Binding this site on an Actinomycetes cytidine deaminase family protein means satisfying two kinds of chemistry at once. A helix mixing aromatic and charged side chains lies beside hydrophobic strand residues and a polar loop, so a binder has to cover greasy surface without stranding the polar groups around it.

The target sequence: MEDFEAHQLLKRAWAVRANAAVRGNRRVGASVLASNGQIYVGCNIQQKYHIGDVHAEVAAITAMVSMGGSKFSAIVVVSDGDGVPPCGACRDWILQFGAPDCIVLWCGENDGSSNQLPARDLMPYPPSFMPFP

The starting design, a 74-residue minibinder: KFKSKEEKYEKAKELAIEMLEEYIKKHGRPPNRIDKAFIAHAVAHQVAKDDDDDDDDDDELFFYAKEVLKEILR

Backbone model:
Amino acid sequence: MEDFEAHQLLKRAWAVRANAAVRGNRRVGASVLASNGQIYVGCNIQQKYHIGDVHAEVAAITAMVSMGGSKFSAIVVVSDGDGVPPCGACRDWILQFGAPDCIVLWCGENDGSSNQLPARDLMPYPPSFMPFP
Amino acid sequence: KFKSKEEKYEKAKELAIEMLEEYIKKHGRPPNRIDKAFIAHAVAHQVAKDDDDDDDDDDELFFYAKEVLKEILR
Repeated sequence: MEDFEAHQLLKRAWAVRANAAVRGNRRVGASVLASNGQIYVGCNIQQKYHIGDVHAEVAAITAMVSMGGSKFSAIVVVSDGDGVPPCGACRDWILQFGAPDCIVLWCGENDGSSNQLPARDLMPYPPSFMPFP
Repeated sequence: KFKSKEEKYEKAKELAIEMLEEYIKKHGRPPNRIDKAFIAHAVAHQVAKDDDDDDDDDDELFFYAKEVLKEILR
């Protein structure tokens, strides 16, 4: 991931966070850099009874796929307050739809530094590595 | 709000130094390439936010902050 691409992903993730539909005070924004060079974004969307809440990561990935993008090389997740790494379900989505060397970056409004890992380090022996029928 | 472009860039330099010092204190080492980009982005974002200017120059501030960090670190 190039330095300017990281800057653009952060800028886009923070911007989309403002659209989050949440009941509480934790807005989350996400951005993915697809193999076609396009950036796709999503924010978290909480439902009244929380059944079917959509995480920002999933929203960004679904936007990418829906618009014809495939395999992202980087995902950035930003949030109100302290940075929060992707949840277990989002890690599985990231491992399935991320390109081989995909980089995951997350940070919070209160954090003065980035957190980053290769996507492969998010989960040992993930189900997304299993062969599909 | 800044009175001049020069004042804005002076603030960006000041903030880059402060955030670099905070990074080194927290991590016990200088930032790597990606963390320098993160710091530069955070500087550009904060300075642009304080400027309240429709003509957003975040990209210029980002590159300037990167150069400031490079000069300080060698």

Every structure and binding outcome here comes from a prediction model, with nothing measured. The binder meets the target mainly through its second and third helices. Each candidate mutates the running best, initially the starting design, and is compared with it.

## Methionine at 38

Can F38M replace a ring with a flexible chain? The binder's Phe38, on helix 2, rests against the target's Leu10, Cys107 and the Gly112 to Ser114 loop.

Result: Predicted binding is about the same, and the mutation is not kept. Met38 gives up the target's Gly112 and Ser113 but reaches Leu105, suggesting that hydrophobic bulk can serve here without a ring.

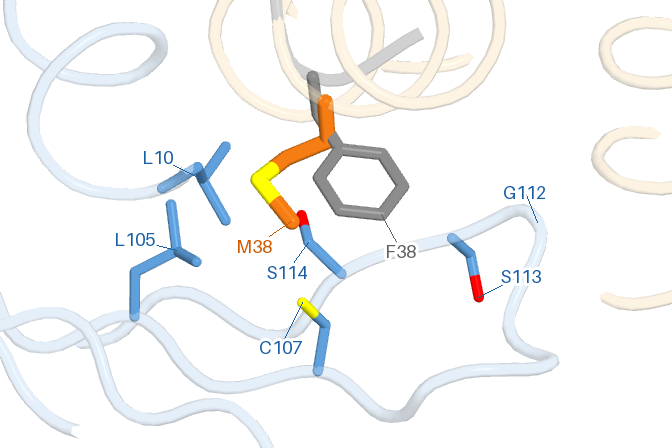
F38M beside the target's Leu10, Leu105 and Cys107, with the old side chain gray, the new one orange and target residues blue. Throughout, dashed lines are the polar contacts of just the one model drawn; the discussion ignores those that don't recur across predictions.

## Positions 26, 33 and 62

What do K26R, R33K and F62H do together? The binder's Lys26 grazes the target's Ser113. Arg33 bonds to the target's Met1 backbone and pairs with Asp3, while Phe62, on helix 3, covers its Asp3, Phe4 and His7.

Result: The candidate is predicted to bind much more weakly, with no reliable placement. Two swaps preserve charge, so the smaller, more polar ring at 62 is a plausible but unproven cause.

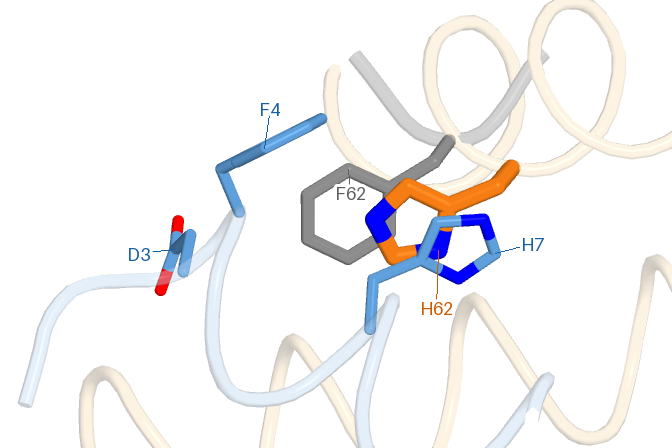
F62H near the target's Asp3, Phe4 and His7.

## Positions 23, 32 and 33

How does the binder take Y23F, N32S and R33I? Its Tyr23, on helix 1, leans on the target's Ser113, its loop residue Asn32 has no stable partner, and Arg33 holds the target's Met1 and Asp3.

Result: Predicted binding hardly moves, and the starting design stays. Phe23 keeps its contact, Ser32 brushes the target's Gln116, and Ile33 only skims Asp3. The binder's Asp35 also loses a hydrogen bond to Ser114. Arg33's bonds appear dispensable, at least in this combination.

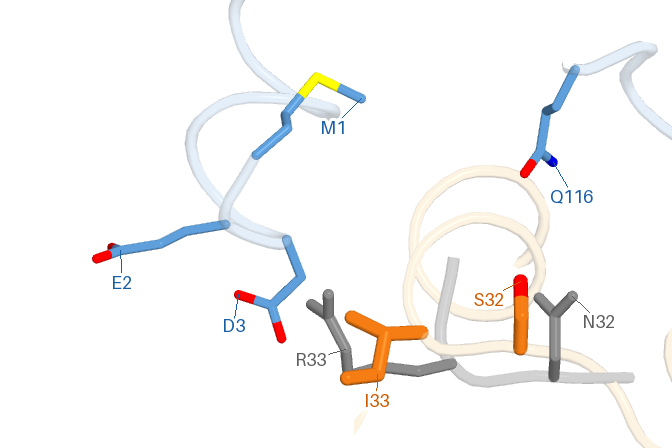
R33I and N32S with the target's Met1, Glu2, Asp3 and Gln116.

## Arginine at 45

What does H45R change? The binder's His45, farther along helix 2, makes no lasting contact with the target.

Result: This candidate is predicted to bind much more tightly and becomes the running best. Arg45 lies against the target's Trp14 and forms a salt bridge with Glu109. The binder's His41 now touches Trp14 too, and Lys49 also pairs with Glu109. Arginine's reach and flat, charged tip probably suit a ring beside an acid, outweighing repulsion from the target's nearby Arg17.

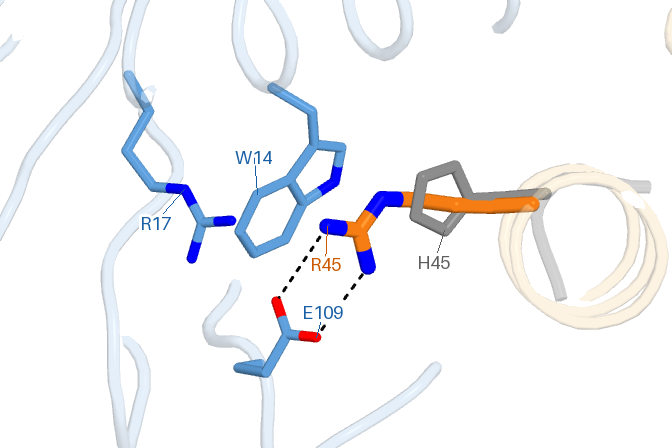
H45R among the target's Trp14, Arg17 and Glu109.

## Positions 38, 45 and 62

What follows from F38Q, R45G and F62Y? The binder's Phe38 covers the target's Leu10, Leu105, Cys107 and Ser114. Arg45 engages Trp14 and Glu109, and Phe62 sits on the target's first helix.

Result: Predicted binding is far weaker, and the model cannot settle on a complex. Glycine removes the arginine's interactions and can loosen a helix, while both other swaps add polarity to packing positions. Any could contribute.

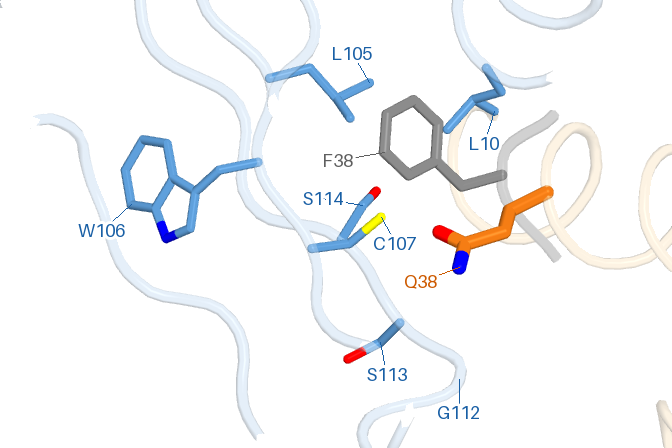
F38Q facing the target's Leu10, Leu105, Cys107 and Ser114.

## Phenylalanine at 45

How does an aromatic ring fare in R45F? The binder's Arg45 touches the target's Trp14 and bridges to Glu109.

Result: The mutant is predicted to bind much more weakly, so arginine stays. Phe45 finds no stable partner, and the binder's His41 and Lys49 lose Trp14 and Glu109 respectively. With neither histidine nor phenylalanine engaging, this position seems to need length and positive charge.

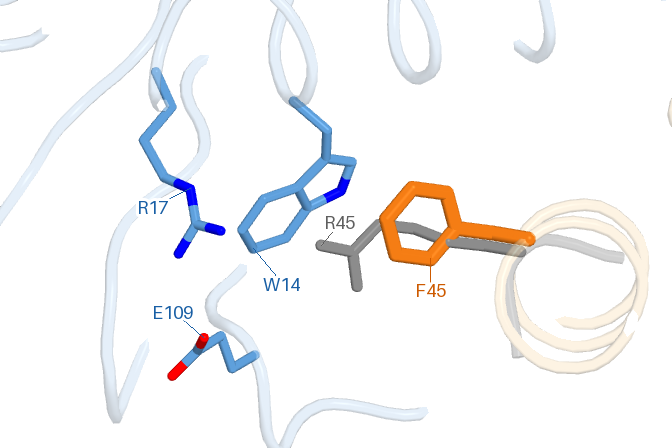
R45F with the target's Trp14, Arg17 and Glu109.

## Positions 32, 33 and 59

What comes of N32L, R33K and D59N? The binder's Asn32 now hydrogen-bonds to the target's Gln116, and Arg33 holds Met1 and Asp3. Asp59, on helix 3, touches the target's Phe4, hydrogen-bonds to His7 and Gln8, and pairs with Lys11.

Result: The trio is predicted to bind more weakly and is dropped. Leu32 disengages, and Lys33 merely touches Asp3. Asn59 keeps the hydrogen bonds but loses the salt bridge. Since positions 32 and 33 tolerated change earlier, the missing charge at 59 is the likeliest cost.

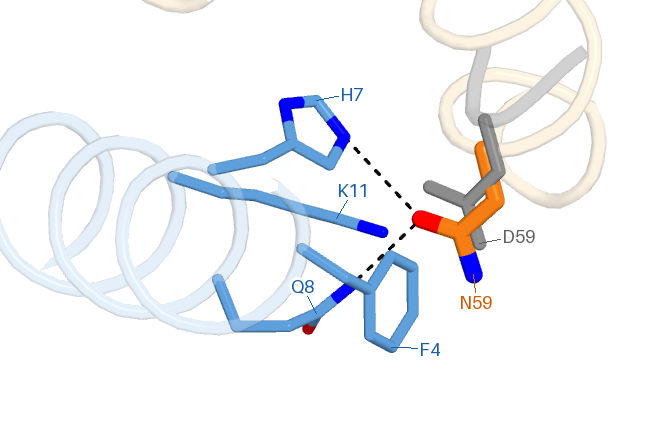
D59N beside the target's Phe4, His7, Gln8 and Lys11.

## Positions 27, 58 and 63

Do H27E, D58E and F63L shift the balance? The binder's His27 grazes the target's Ser113. On helix 3, Asp58 pairs with the target's Lys11 and Phe63 touches Phe4.

Result: Tighter binding is predicted, and all three mutations carry forward. The longer Glu58 lies against the target's His7 and Lys11 in place of the salt bridge, while the binder's His41 stops packing on His7. Glu27 and Leu63 make only glancing contact. Packing at 58 may help, but the contacts offer no clear explanation.

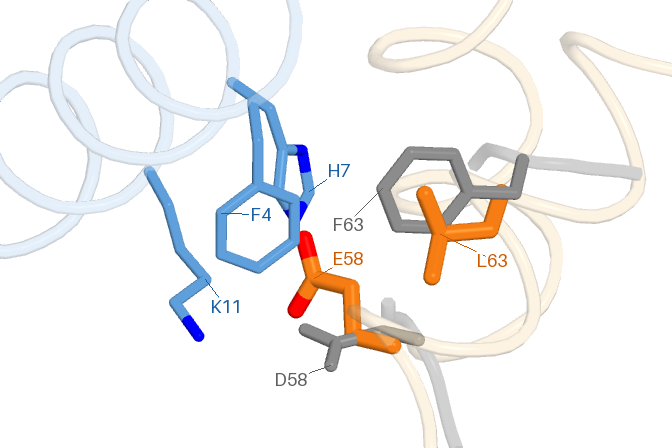
D58E and F63L near the target's Phe4, His7 and Lys11.

## Positions 58 and 62

What happens with E58K and F62N? The binder's Glu58 rests on the target's His7 and Lys11, and Phe62 on Asp3, Phe4 and His7.

Result: The pair is predicted to bind far more weakly, without a dependable binding mode. Lysine would put positive charge beside the target's Lys11, and asparagine offers little hydrophobic cover. Either could be responsible.

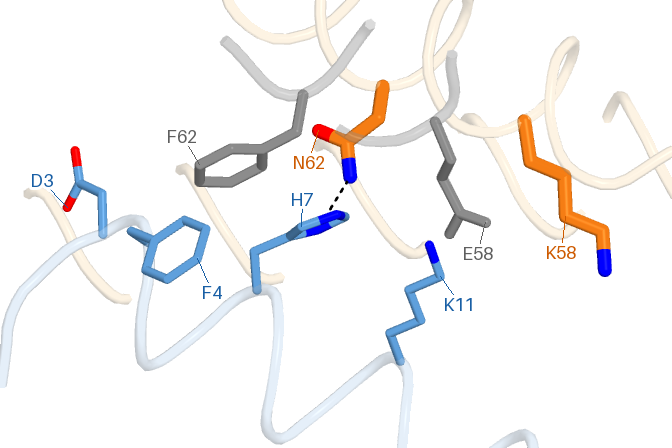
F62N and E58K with the target's Asp3, Phe4, His7 and Lys11.

## Tyrosines on helix 2

How do R33Y, H41Y and K49Y fare? The binder's Arg33 and Lys49 pair with the target's Asp3 and Glu109 respectively. Between them, His41 hydrogen-bonds to the target's His7 and touches Leu10, Lys11 and Trp14.

Result: Much weaker binding is predicted, and the binder's position becomes uncertain. Tyrosine cannot form the salt bridges and may crowd the central site at 41.

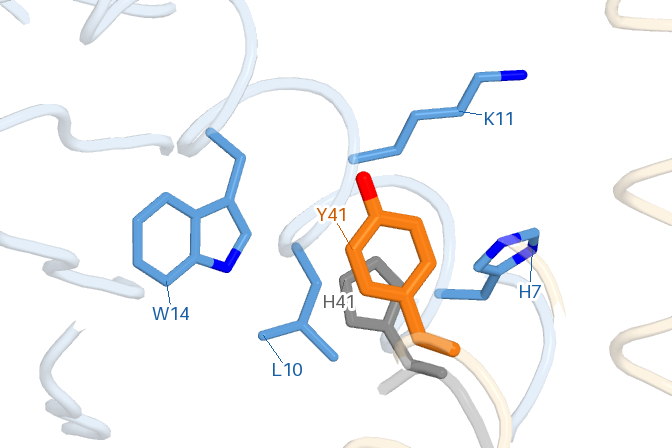
H41Y among the target's His7, Leu10, Lys11 and Trp14.

## Positions 38, 41 and 62

What is the effect of F38K, H41Q and F62L? The binder's Phe38 contacts the target's Leu10, Leu105 and Ser114, while His41 and Phe62 both meet its His7.

Result: Predicted binding falls sharply, leaving no trustworthy complex. Burying lysine against leucines is probably costly, though the other lost rings may matter as well.

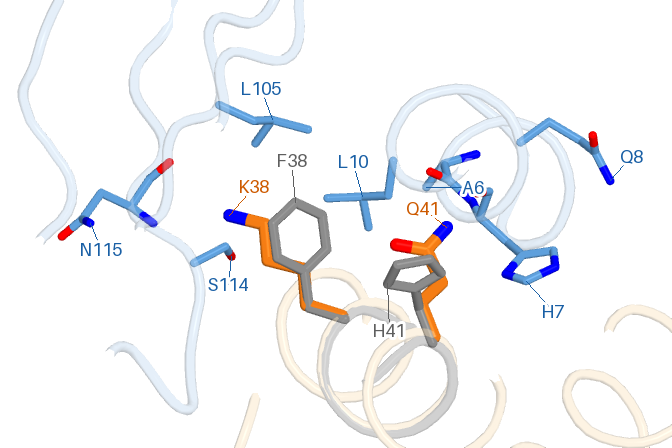
F38K and H41Q overlaid on the running best's pose, near the target's His7, Leu10 and Leu105.

## Glutamate at 35

Does the extra methylene of D35E matter? The binder's Asp35, on helix 2, currently hydrogen-bonds to the target's Gln116.

Result: The prediction is essentially unchanged, and Asp35 stays. Glu35 loses that bond and just brushes the target's Ser114, so the bond probably contributes little.

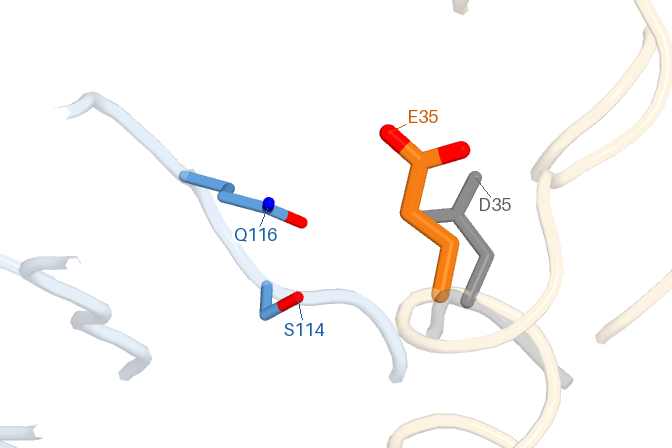
D35E near the target's Ser114 and Gln116.

## Positions 33, 34 and 41

How does helix 2 respond to R33Y, I34Y and H41V? The binder's Arg33 holds the target's Met1 and Asp3, Ile34 touches Gln116, and His41 bonds to His7.

Result: The candidate is predicted to bind far more weakly, with no convincing arrangement. Valine cannot make His41's hydrogen bond, and the tyrosines may be too bulky, but these effects cannot be separated.

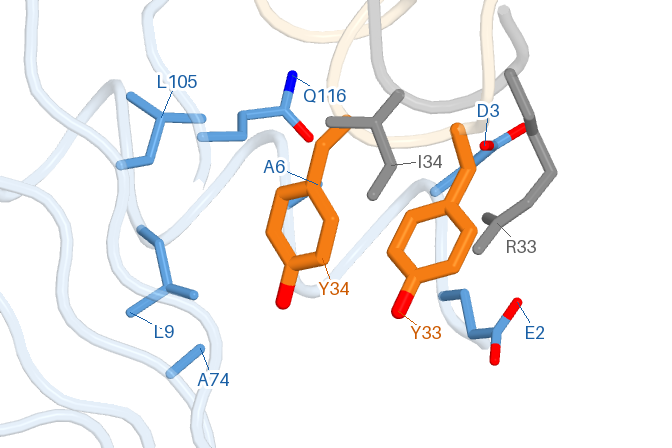
I34Y and R33Y with the target's Asp3, Ala6, Leu105 and Gln116.

## Positions 23 and 59

What do the smaller side chains of Y23T and D59A do? The binder's Tyr23 touches the target's Ser113, and Asp59 engages Phe4, His7, Gln8 and Lys11.

Result: Binding is predicted to weaken greatly, so neither is kept. Thr23 still touches Ser113, but Ala59 disengages, and the binder's Glu58 and Phe62 lose contacts too. New contacts at the target's Gly112, Ser113 and Gln116 do not compensate. Asp59 probably anchors helix 3.

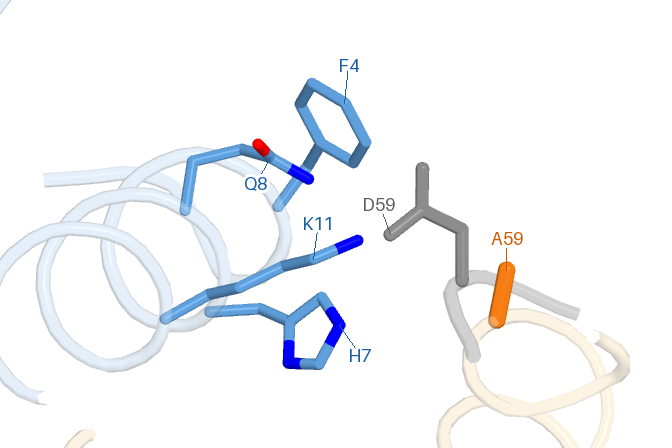
D59A beside the target's Phe4, His7, Gln8 and Lys11.

## Positions 38 and 59

Where do F38L and D59M lead? The binder's Phe38 covers the target's Leu10, Leu105 and Ser114, while Asp59 bonds to His7, Gln8 and Lys11.

Result: They are predicted to bind much more weakly, and no placement is credible. Position 38 accepted methionine earlier, so suspicion falls on losing Asp59's polar bonds, although leucine could also fit poorly.

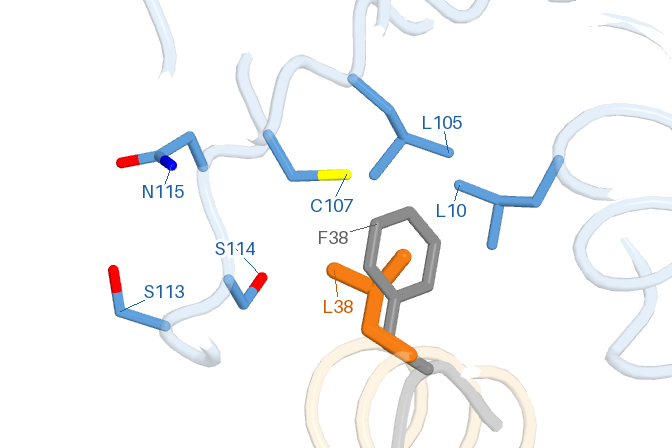
F38L near the target's Leu10, Leu105 and Cys107.

## Positions 27, 38 and 39

What about E27Q, F38T and I39H? The binder's Glu27 and Ile39 skim the target's Ser113 and Gly112 respectively, and Phe38 spans Leu10, Leu105 and Ser114.

Result: Weaker binding is predicted, and the running best stands. Gln27 loses contact and His39 remains marginal. Thr38 hydrogen-bonds to the target's Ser114 but reaches neither leucine, probably a poor exchange for hydrophobic bulk.

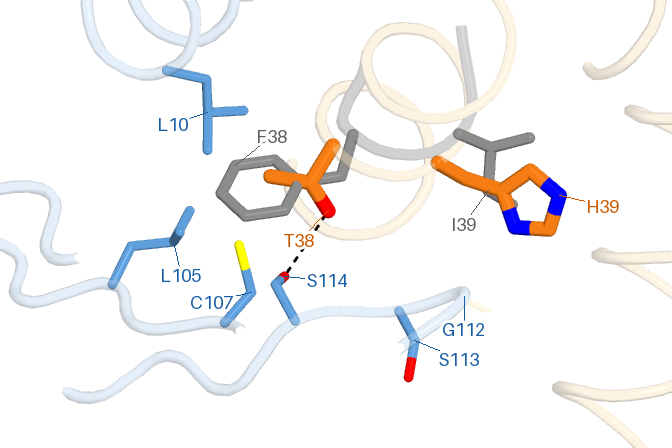
F38T and I39H with the target's Leu10, Leu105, Gly112 and Ser114.

## Positions 23 and 34

What do Y23F and I34M bring? The binder's Tyr23 leans on the target's Ser113, and Ile34 on Gln116.

Result: This pair is predicted to bind more tightly and becomes the running best. Phe23 keeps the same contact, while Met34 adds the target's Met1 and Ala6. The binder's Phe38 shifts from the leucines toward Gly112. Methionine's longer reach is the likelier source of the gain, though it is never tested alone.

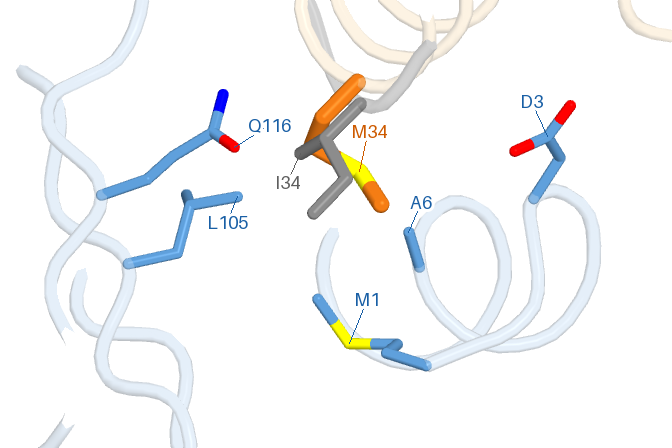
I34M among the target's Met1, Ala6 and Gln116.

## Positions 32 and 74

Do N32S and R74Q register? Neither of the binder's loop residues Asn32 and Arg74 has a stable target contact at this point.

Result: Predicted binding stays level, and neither mutation is kept. The replacements also stay clear of the target, which probably explains it.

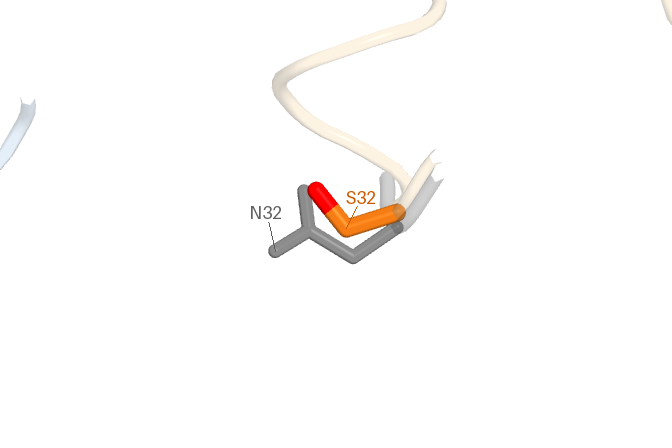
N32S, with no target residue close enough to draw.

## What this target wants

The overall best design carries Y23F, H27E, I34M, H45R, D58E and F63L. It is predicted to bind much more tightly than the start, with a confidently modelled interface.

Its sequence: KFKSKEEKYEKAKELAIEMLEEFIKKEGRPPNRMDKAFIAHAVARQVAKDDDDDDDDEDELFLYAKEVLKEILR

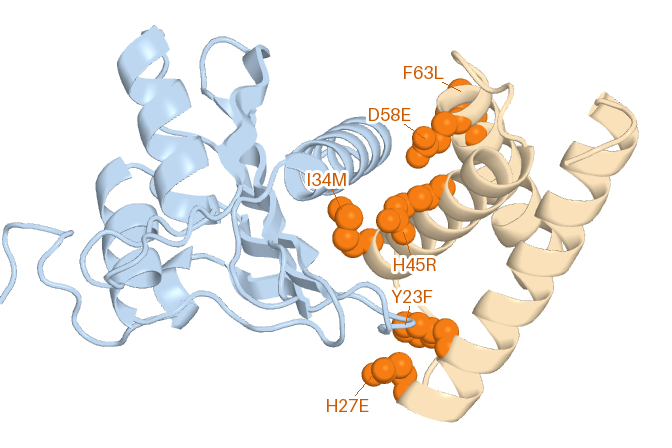
The whole final complex, with the target pale blue, the binder pale orange and side chains that differ from the start as orange spheres.

The predictions most clearly favor arginine at binder position 45, reaching the target's Trp14 and Glu109 with support from Lys49. They also favor a large hydrophobic residue at 38 and an aspartate at 59 facing the target's His7, Gln8 and Lys11. His41 and Phe62 look worth preserving around the target's His7, and Met34 and Glu58 appear to add useful packing. The evidence for 34, 41, 49, 58, 59 and 62 comes from combined mutations.

Binder positions 32, 33 and 35 tolerate some substitutions. The predictions argue against phenylalanine at 45 and, less directly, against polar residues at 38 or 62, positive charge beside the target's Lys11, and removing the acid at 59.